The binder covers a patch of loops on pseudoazurin from Vibrio, where exposed methionines, a phenylalanine and an isoleucine lie among polar side chains. Two of the binder's three helices rest on this surface. All structures and changes in binding described here come from computation, not experiment.

Target sequence: MKKYLLLVSLLLQSTSLIAQEHKIKMLDFGKDGGMVFEPGFIAAEPGDKITFIPTTSGHFVRSSLVPNGATEWLSTMDEEYSITVEKEGVYVYYCPPHLSMAMLGVIQVGKASGKIQVTEKMKSFNRRQIMNKQRIWSYLEQVEWTEK

Starting binder: DEEEKLEEAKEFLLVFRILKRDFLRQMKKVIESGFNKEKMKKVKEQYLKGKKEAVKEFKDKNFGDELLERALQ

In silico complex, binder last:
């Protein structure tokens, strides 16, 4: 009994320390329509790895919003691009040649705060999206905010 | 508001130019790799699908048929 309780505790601690890899496909067409990162929203934890897969040609990744202290993202076209996310908060990224078609995604890393500030910044960013203008809001609705 | 809608319509024409540029880039790659008929067909189908979606959204925004016709030429 006592040995099994200790073993279960160690296993739970080990699983919480194991970094996850999240793969995001860059697609001309996906579940959410044309010009998508798929999945368009993911929840991750500090220490997780994000890998962008150039499943279709013509795409790369640039950050639009990162939490304070986080490194901004910029890949090259058709690069399989990986980054480890350390800072908690909301990351918003896009494919520069397809920003007009709202080729973008949202990652929540750990706890997310500053909903009002993020929303206001993304209203400005949304003016650059000509097609699929509701897409970013559908992803941001999936964020679990710790404050208003 | 009419001025804002006209600017939005002009910006939407950029979507059609991007789709055409993507088509030309993808077709060039297929041709350079040996004229594979199945890949060429897929590139064309992807372009037509994207154009159809853009036309639908353009019409839903009621930007005007004249601008749409010019964009599709």
């Amino acid at each position: 009994m006592k040995k099994y309780l200790l073993l279960v505790s160690l296993l739970l601690q080990s699983t919480s320390l194991i970094a996850q890899e999240h793969k995001i496909k860059m697609l001309d067409f996906g579940k959410d329509g044309g010009m998508v990162f798929e999945p368009g929203f993911i929840a991750a934890e500090p220490g997780d790895k994000i890998t962008f897969i150039p499943t279709t040609s013509g795409h790369f990744v640039r950050s639009s919003l990162v939490p304070n202290g986080a490194t901004e993202w910029l890949s090259t076209m058709d690069e399989e691009y990986s980054i480890t996310v350390e800072k908690e908060g909301v990351y918003v990224y896009y494919c520069p040649p397809h920003l007009s078609m709202a080729m973008l995604g949202v990652i929540q890393v750990g706890k997310a705060s500053g909903k009002i500030q993020v929303t206001e910044k993304m209203k400005s960013f949304n003016r650059r999206q000509i097609m699929n203008k509701q897409r970013i809001w559908s992803y941001l609705e999936q964020v679990e905010w710790t404050e208003k | 508001d009419e001025e804002e809608k006209l600017e939005e319509a002009k910006e939407f024409l950029l979507v059609f130019r991007i789709l055409k540029r993507d088509f030309l880039r993808q077709m060039k790659k297929v041709i350079e790799s040996g004229f594979n008929k199945e890949k060429m067909k897929k590139v064309k189908e992807q372009y037509l699908k994207g154009k159809k979606e853009a036309v639908k959204e353009f019409k839903d925004k009621n930007f005007g048929d004249e601008l749409l016709e010019r964009a599709l030429q």

Helix 1 runs past the target's I130, M131, M101, H98, S57 and D28, while helix 2 covers its F29 and M131. Each design makes replacements in the parent, the best binder so far, and is compared with it. Replacements always refer to the binder.

Q: What does R25D/Y47V do to the starting binder?

A: Computed binding goes down sharply, and no reliable pose emerges. In the parent, R25 on helix 1 hydrogen bonds to the target's S57, including its backbone, while Y47 on helix 2 makes no steady contact. Aspartate cannot stand in for arginine's long donor side chain, but either replacement could be responsible.

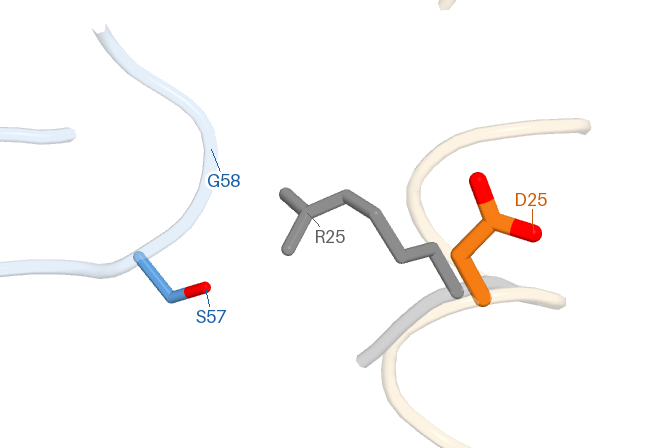
R25D laid onto the parent's pose near the target's S57 and G58, with the old side chain gray, the new one orange and target residues blue. Each close-up shows one of several predicted models, with close polar atoms joined by dashes; the text follows the consensus of the predictions, so the two can differ.

Q: How does D22Q, on helix 1, fare?

A: It brings a large drop in computed binding, with no dependable placement on the target. The binder's D22 hydrogen bonds to the target's H98 and lies against it. Glutamine is longer and neutral, which suggests that this contact needs aspartate's reach, its charge or both.

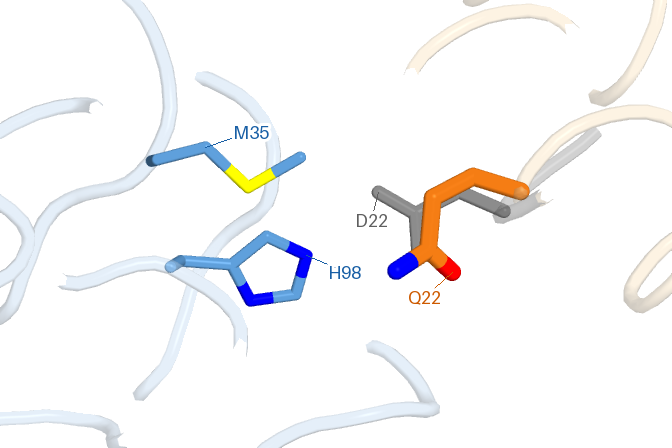
D22Q laid onto the parent's pose, beside the target's M35 and H98.

Q: What comes of L14Y?

A: Computed binding goes down. Leucine at this helix 1 position only grazes the target's S100, and tyrosine does no more. The contacts do not explain the loss.

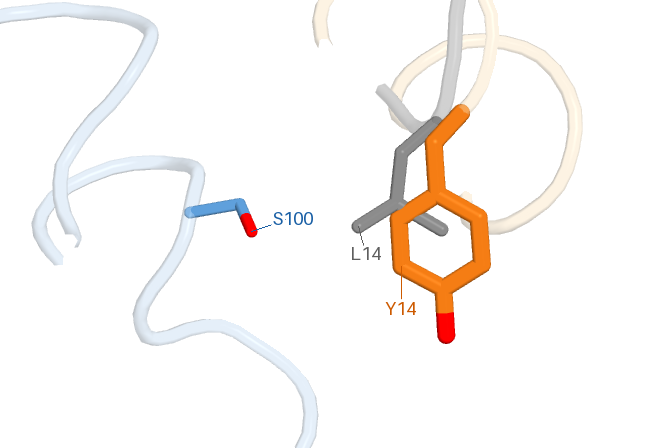
L14Y beside the target's S100.

Q: What happens with F12G?

A: Computed binding goes far down, and the pose becomes uncertain. F12 on helix 1 rests against the target's I130. Glycine removes that hydrophobic contact and tends to loosen a helix, and both effects may contribute.

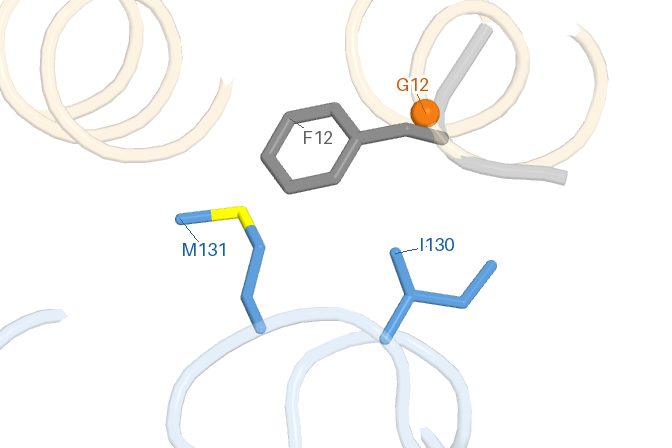
F12G with the target's I130 and M131.

Q: What about E53M/E57K, on helix 2?

A: Down goes computed binding, steeply, leaving no trustworthy pose. The parent's E53 lies on the target's F29, and its E57 lies on M131 and hydrogen bonds to the backbone of N132. Lysine cannot accept a hydrogen bond as glutamate does, though its effect is inseparable here from that of the methionine.

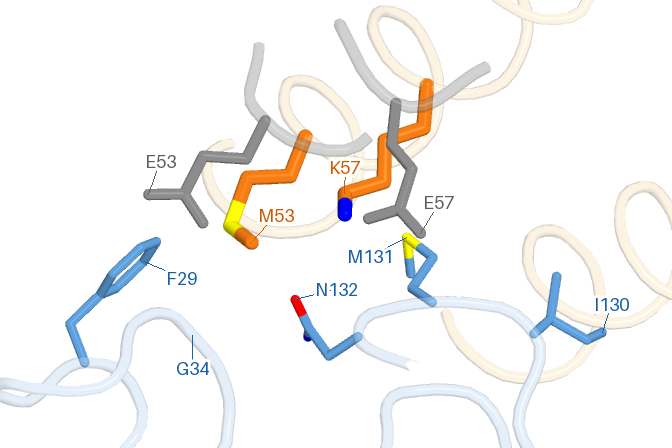
E53M/E57K near the target's F29, M131 and N132.

Q: How does Q46E compare?

A: Computed binding goes down. Q46 on helix 2 leans on the target's F29. Glutamate has almost the same shape, but loses that contact and sits close to the target's D28. Repulsion between the negative charges is the likely cause.

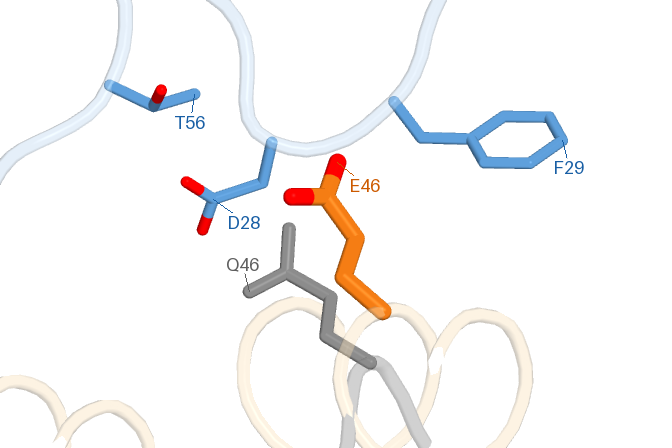
Q46E with the target's D28, F29 and T56.

Q: What is the effect of K49A?

A: This design sends computed binding down. Alanine still touches the target's F29 from helix 2, but probably covers less of the ring than lysine's long hydrocarbon stem. Elsewhere, the binder's V15 leaves I130, and its K29 merely touches S57 instead of hydrogen bonding to it.

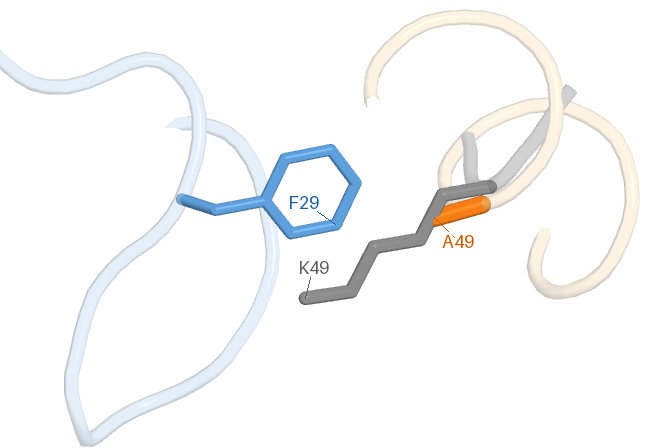
K49A beside the target's F29.

Q: And K49T/E53Q?

A: Computed binding goes down here too. T49 stays on the target's F29, while Q53 leaves it to touch M131 and hydrogen bond to N132. The binder's V15 also loses M101. The new hydrogen bond apparently fails to repay the lost packing, though neither replacement can be blamed alone.

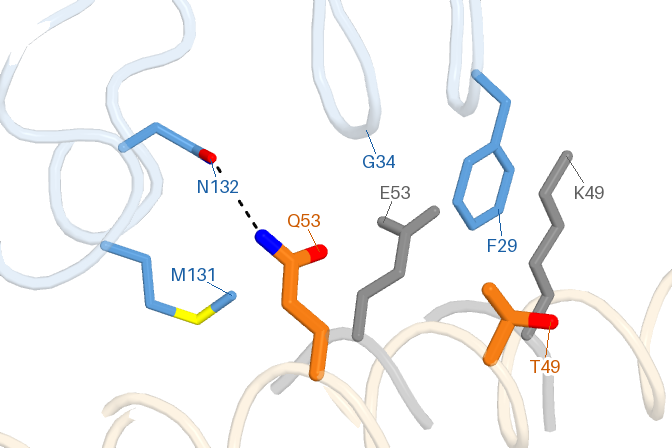
K49T/E53Q near the target's F29, M131 and N132.

Q: Where does E11R/Q46E lead?

A: The pair takes computed binding down. On helix 1, R11 settles against the target's I130, which glutamate only brushed. E46 keeps contact with F29 this time but again lies near the negative D28. Q46E is unfavorable by itself, so arginine's own effect remains unclear.

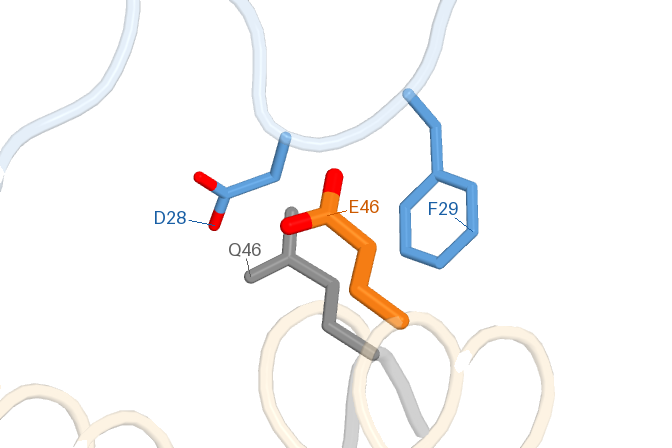
Q46E beside the target's D28 and F29.

Q: How does I18T/L19M turn out?

A: Computed binding goes down. Both helix 1 positions still touch the target's M101, but the binder shifts. Its R25 gains a salt bridge with D28, and D22 and Q26 gain packing, while V15, K49 and E57 come away from M101, F29 and M131, respectively. Together, the smaller, polar threonine and the more flexible methionine may seat the helix less well.

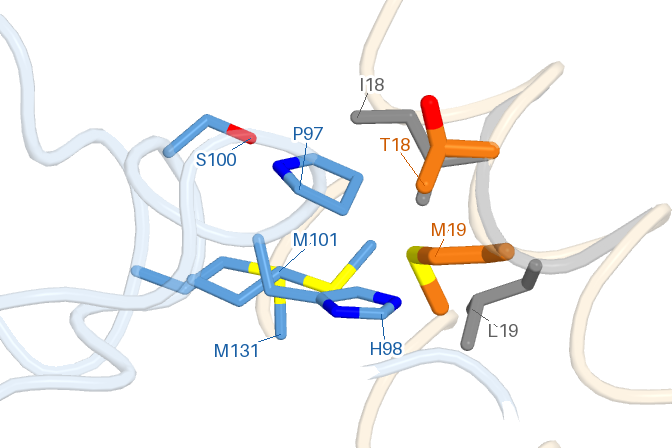
I18T/L19M near the target's H98, S100 and M101.

Q: What does G50E do on helix 2?

A: Computed binding goes down by a wide margin. Glycine scarcely reaches the target's F29, and glutamate only skims D28 and M35. The binder loses its hydrogen bonds from R25 and K29 to S57, and from E57 to the N132 backbone. A negative charge probably fits poorly between an aspartate and nonpolar groups.

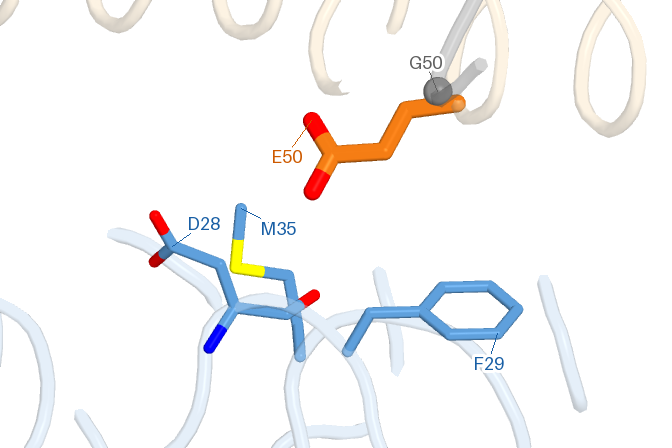
G50E with the target's D28, F29 and M35.

Q: What follows from A54F?

A: The result is a steep fall in computed binding. A54 on helix 2 fits against the target's M131, whereas phenylalanine finds no steady contact and the pose moves. The binder's L19 now meets M131, but V15 loses M101, K49 loses F29, and R25 trades S57 for D28. The ring seems too bulky for the original fit.

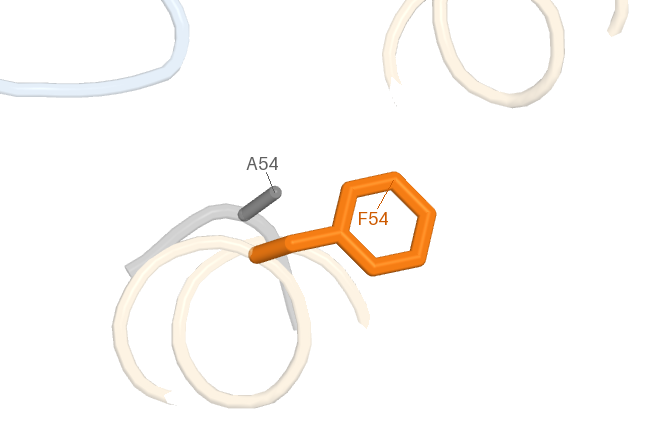
A54F, with the old binder laid onto the new pose and no target residue near enough to draw.

Q: What does G50M do on helix 2?

A: Computed binding goes up, and this design becomes the parent. Methionine lies against the target's F29, G34 and M35, apparently filling space that glycine leaves empty. The binder's Y47 now touches and hydrogen bonds to D28, and Q26 bonds to S57, although R25 loses its bond there and D22 no longer packs against H98. Set beside G50E, this suggests that the site welcomes a long side chain if it is nonpolar.

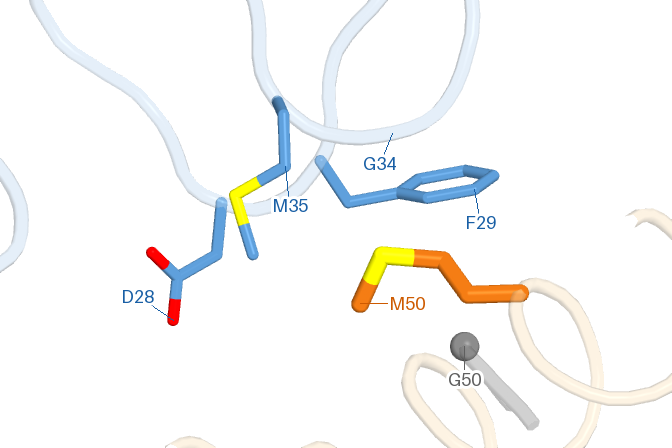
G50M with the target's D28, F29, G34 and M35.

Q: How does E11L fare?

A: Up goes computed binding, and E11L joins G50M in the parent. In the G50M background, E11 already touches the target's I130, and leucine keeps that contact, plausibly as a better match for a hydrophobic neighbor. The binder's E8 also reaches I130, while I18 loses M101 and K29 loses its hydrogen bond to S57.

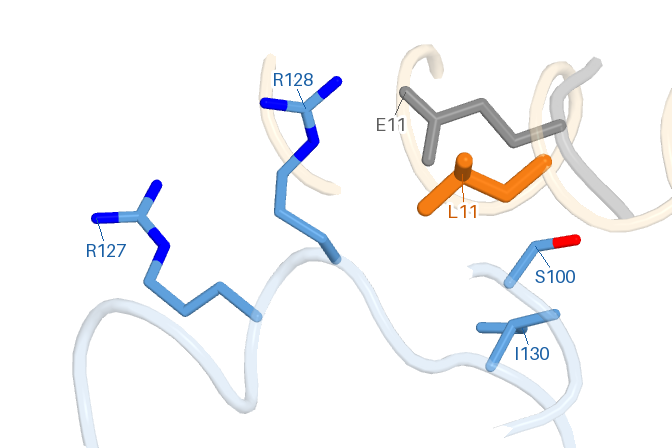
E11L near the target's S100, R128 and I130.

Q: What happens with L19E?

A: Computed binding goes down heavily. Glutamate still touches the target's M101, but presses a charge against a nonpolar side chain, which is probably costly. Despite some new packing, the binder's V15 loses M101, E8 loses I130, and Q26 loses its bond to the S57 backbone.

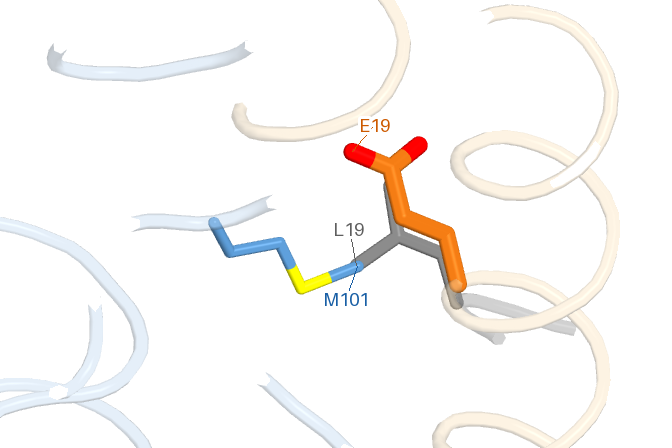
L19E beside the target's M101.

Q: What comes of E8D/Q46N?

A: Computed binding holds about level, and the parent stays. D8 on helix 1 keeps contact with the target's I130 and, like the binder's E7, forms a salt bridge with R127. N46 gives up F29 to hydrogen bond to D28, while Y47 loses D28 and Q26 loses a bond to S57. Gains and losses appear to cancel.

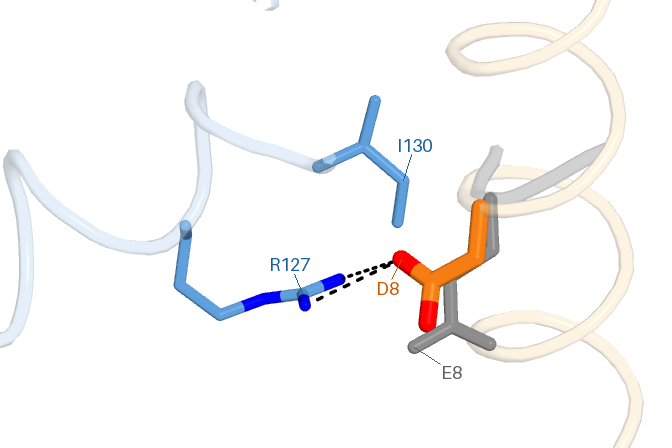
E8D with the target's R127 and I130.

Q: How does D22T compare?

A: It takes computed binding down. Threonine touches the target's D28, F29 and M35 but lacks aspartate's hydrogen bond to H98. The binder's Q26 also loses its bonds to S57, although I18 gains packing and R25 pairs with D28. As with D22Q, a neutral polar residue seems a poor substitute.

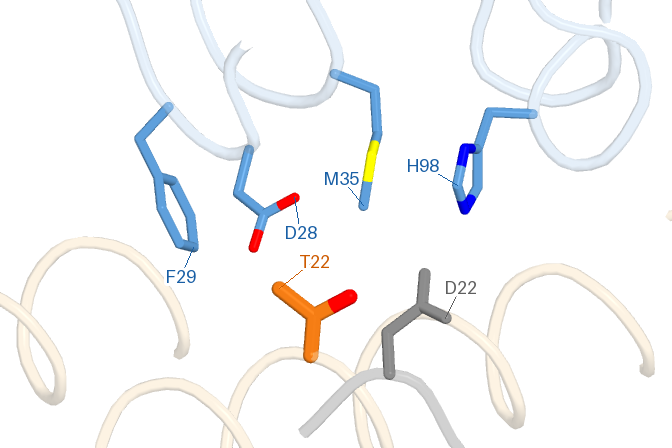
D22T with the target's D28, F29, M35 and H98.

Q: What is the effect of E8D/L19A?

A: Computed binding goes down. D8 again touches the target's I130 and forms a salt bridge with R127, but A19 hardly reaches M101, and the binder's Y47 loses D28. The missing leucine packing is the likelier cause, though the replacements are not tested separately.

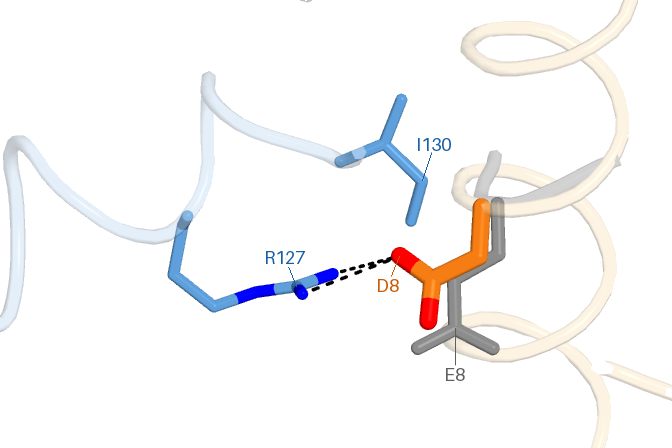
E8D beside the target's R127 and I130.

Q: What about E8D/L67I?

A: Computed binding goes up, and both replacements are kept. D8 touches the target's I130 as glutamate did, this time without a salt bridge to R127. Position 67, on helix 3, has no steady target contact before or after, while the binder's V15 newly meets S100. These contacts leave the gain largely unexplained, and neither replacement can take sole credit.

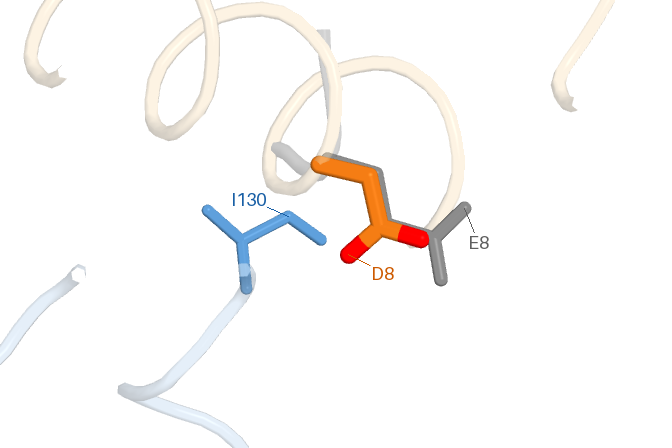
E8D next to the target's I130.

The best design overall carries E8D/E11L/G50M/L67I. Its computed binding is far above that of the starting binder, and its interface is predicted with confidence.

Final binder: DEEEKLEDAKLFLLVFRILKRDFLRQMKKVIESGFNKEKMKKVKEQYLKMKKEAVKEFKDKNFGDEILERALQ

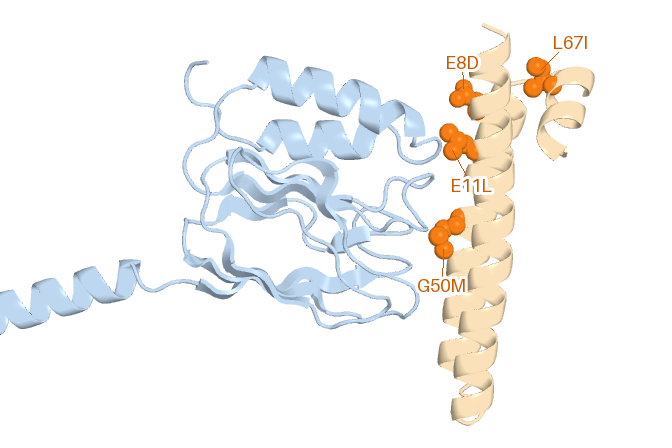
The final complex, with the target pale blue, the binder pale orange and side chains that differ from the start as orange spheres.

For this target, the predictions favor nonpolar packing with well-placed polar contacts. On helix 1, that means L11 and F12 against the target's I130, and L19 against M101, with V15 bridging M101 and M131. On helix 2, they favor methionine at 50 against F29, G34 and M35, lysine's long stem at 49 over F29, and a small alanine at 54 against M131.

Among the polar positions, they favor aspartate at 22 for its hydrogen bond to the target's H98, and a neutral amide at 46. The final model also uses the binder's Q26 to bond to D28 and S57, and Y47 to bond to D28, although neither position is tested alone.

The predictions argue against negative charge at 46 or 50 near the target's D28, or at 19 against M101. They also disfavor glycine at 12, tyrosine at 14 and a bulky ring at 54. A new salt bridge or hydrogen bond is no guarantee of better computed binding, especially when existing packing is lost with it.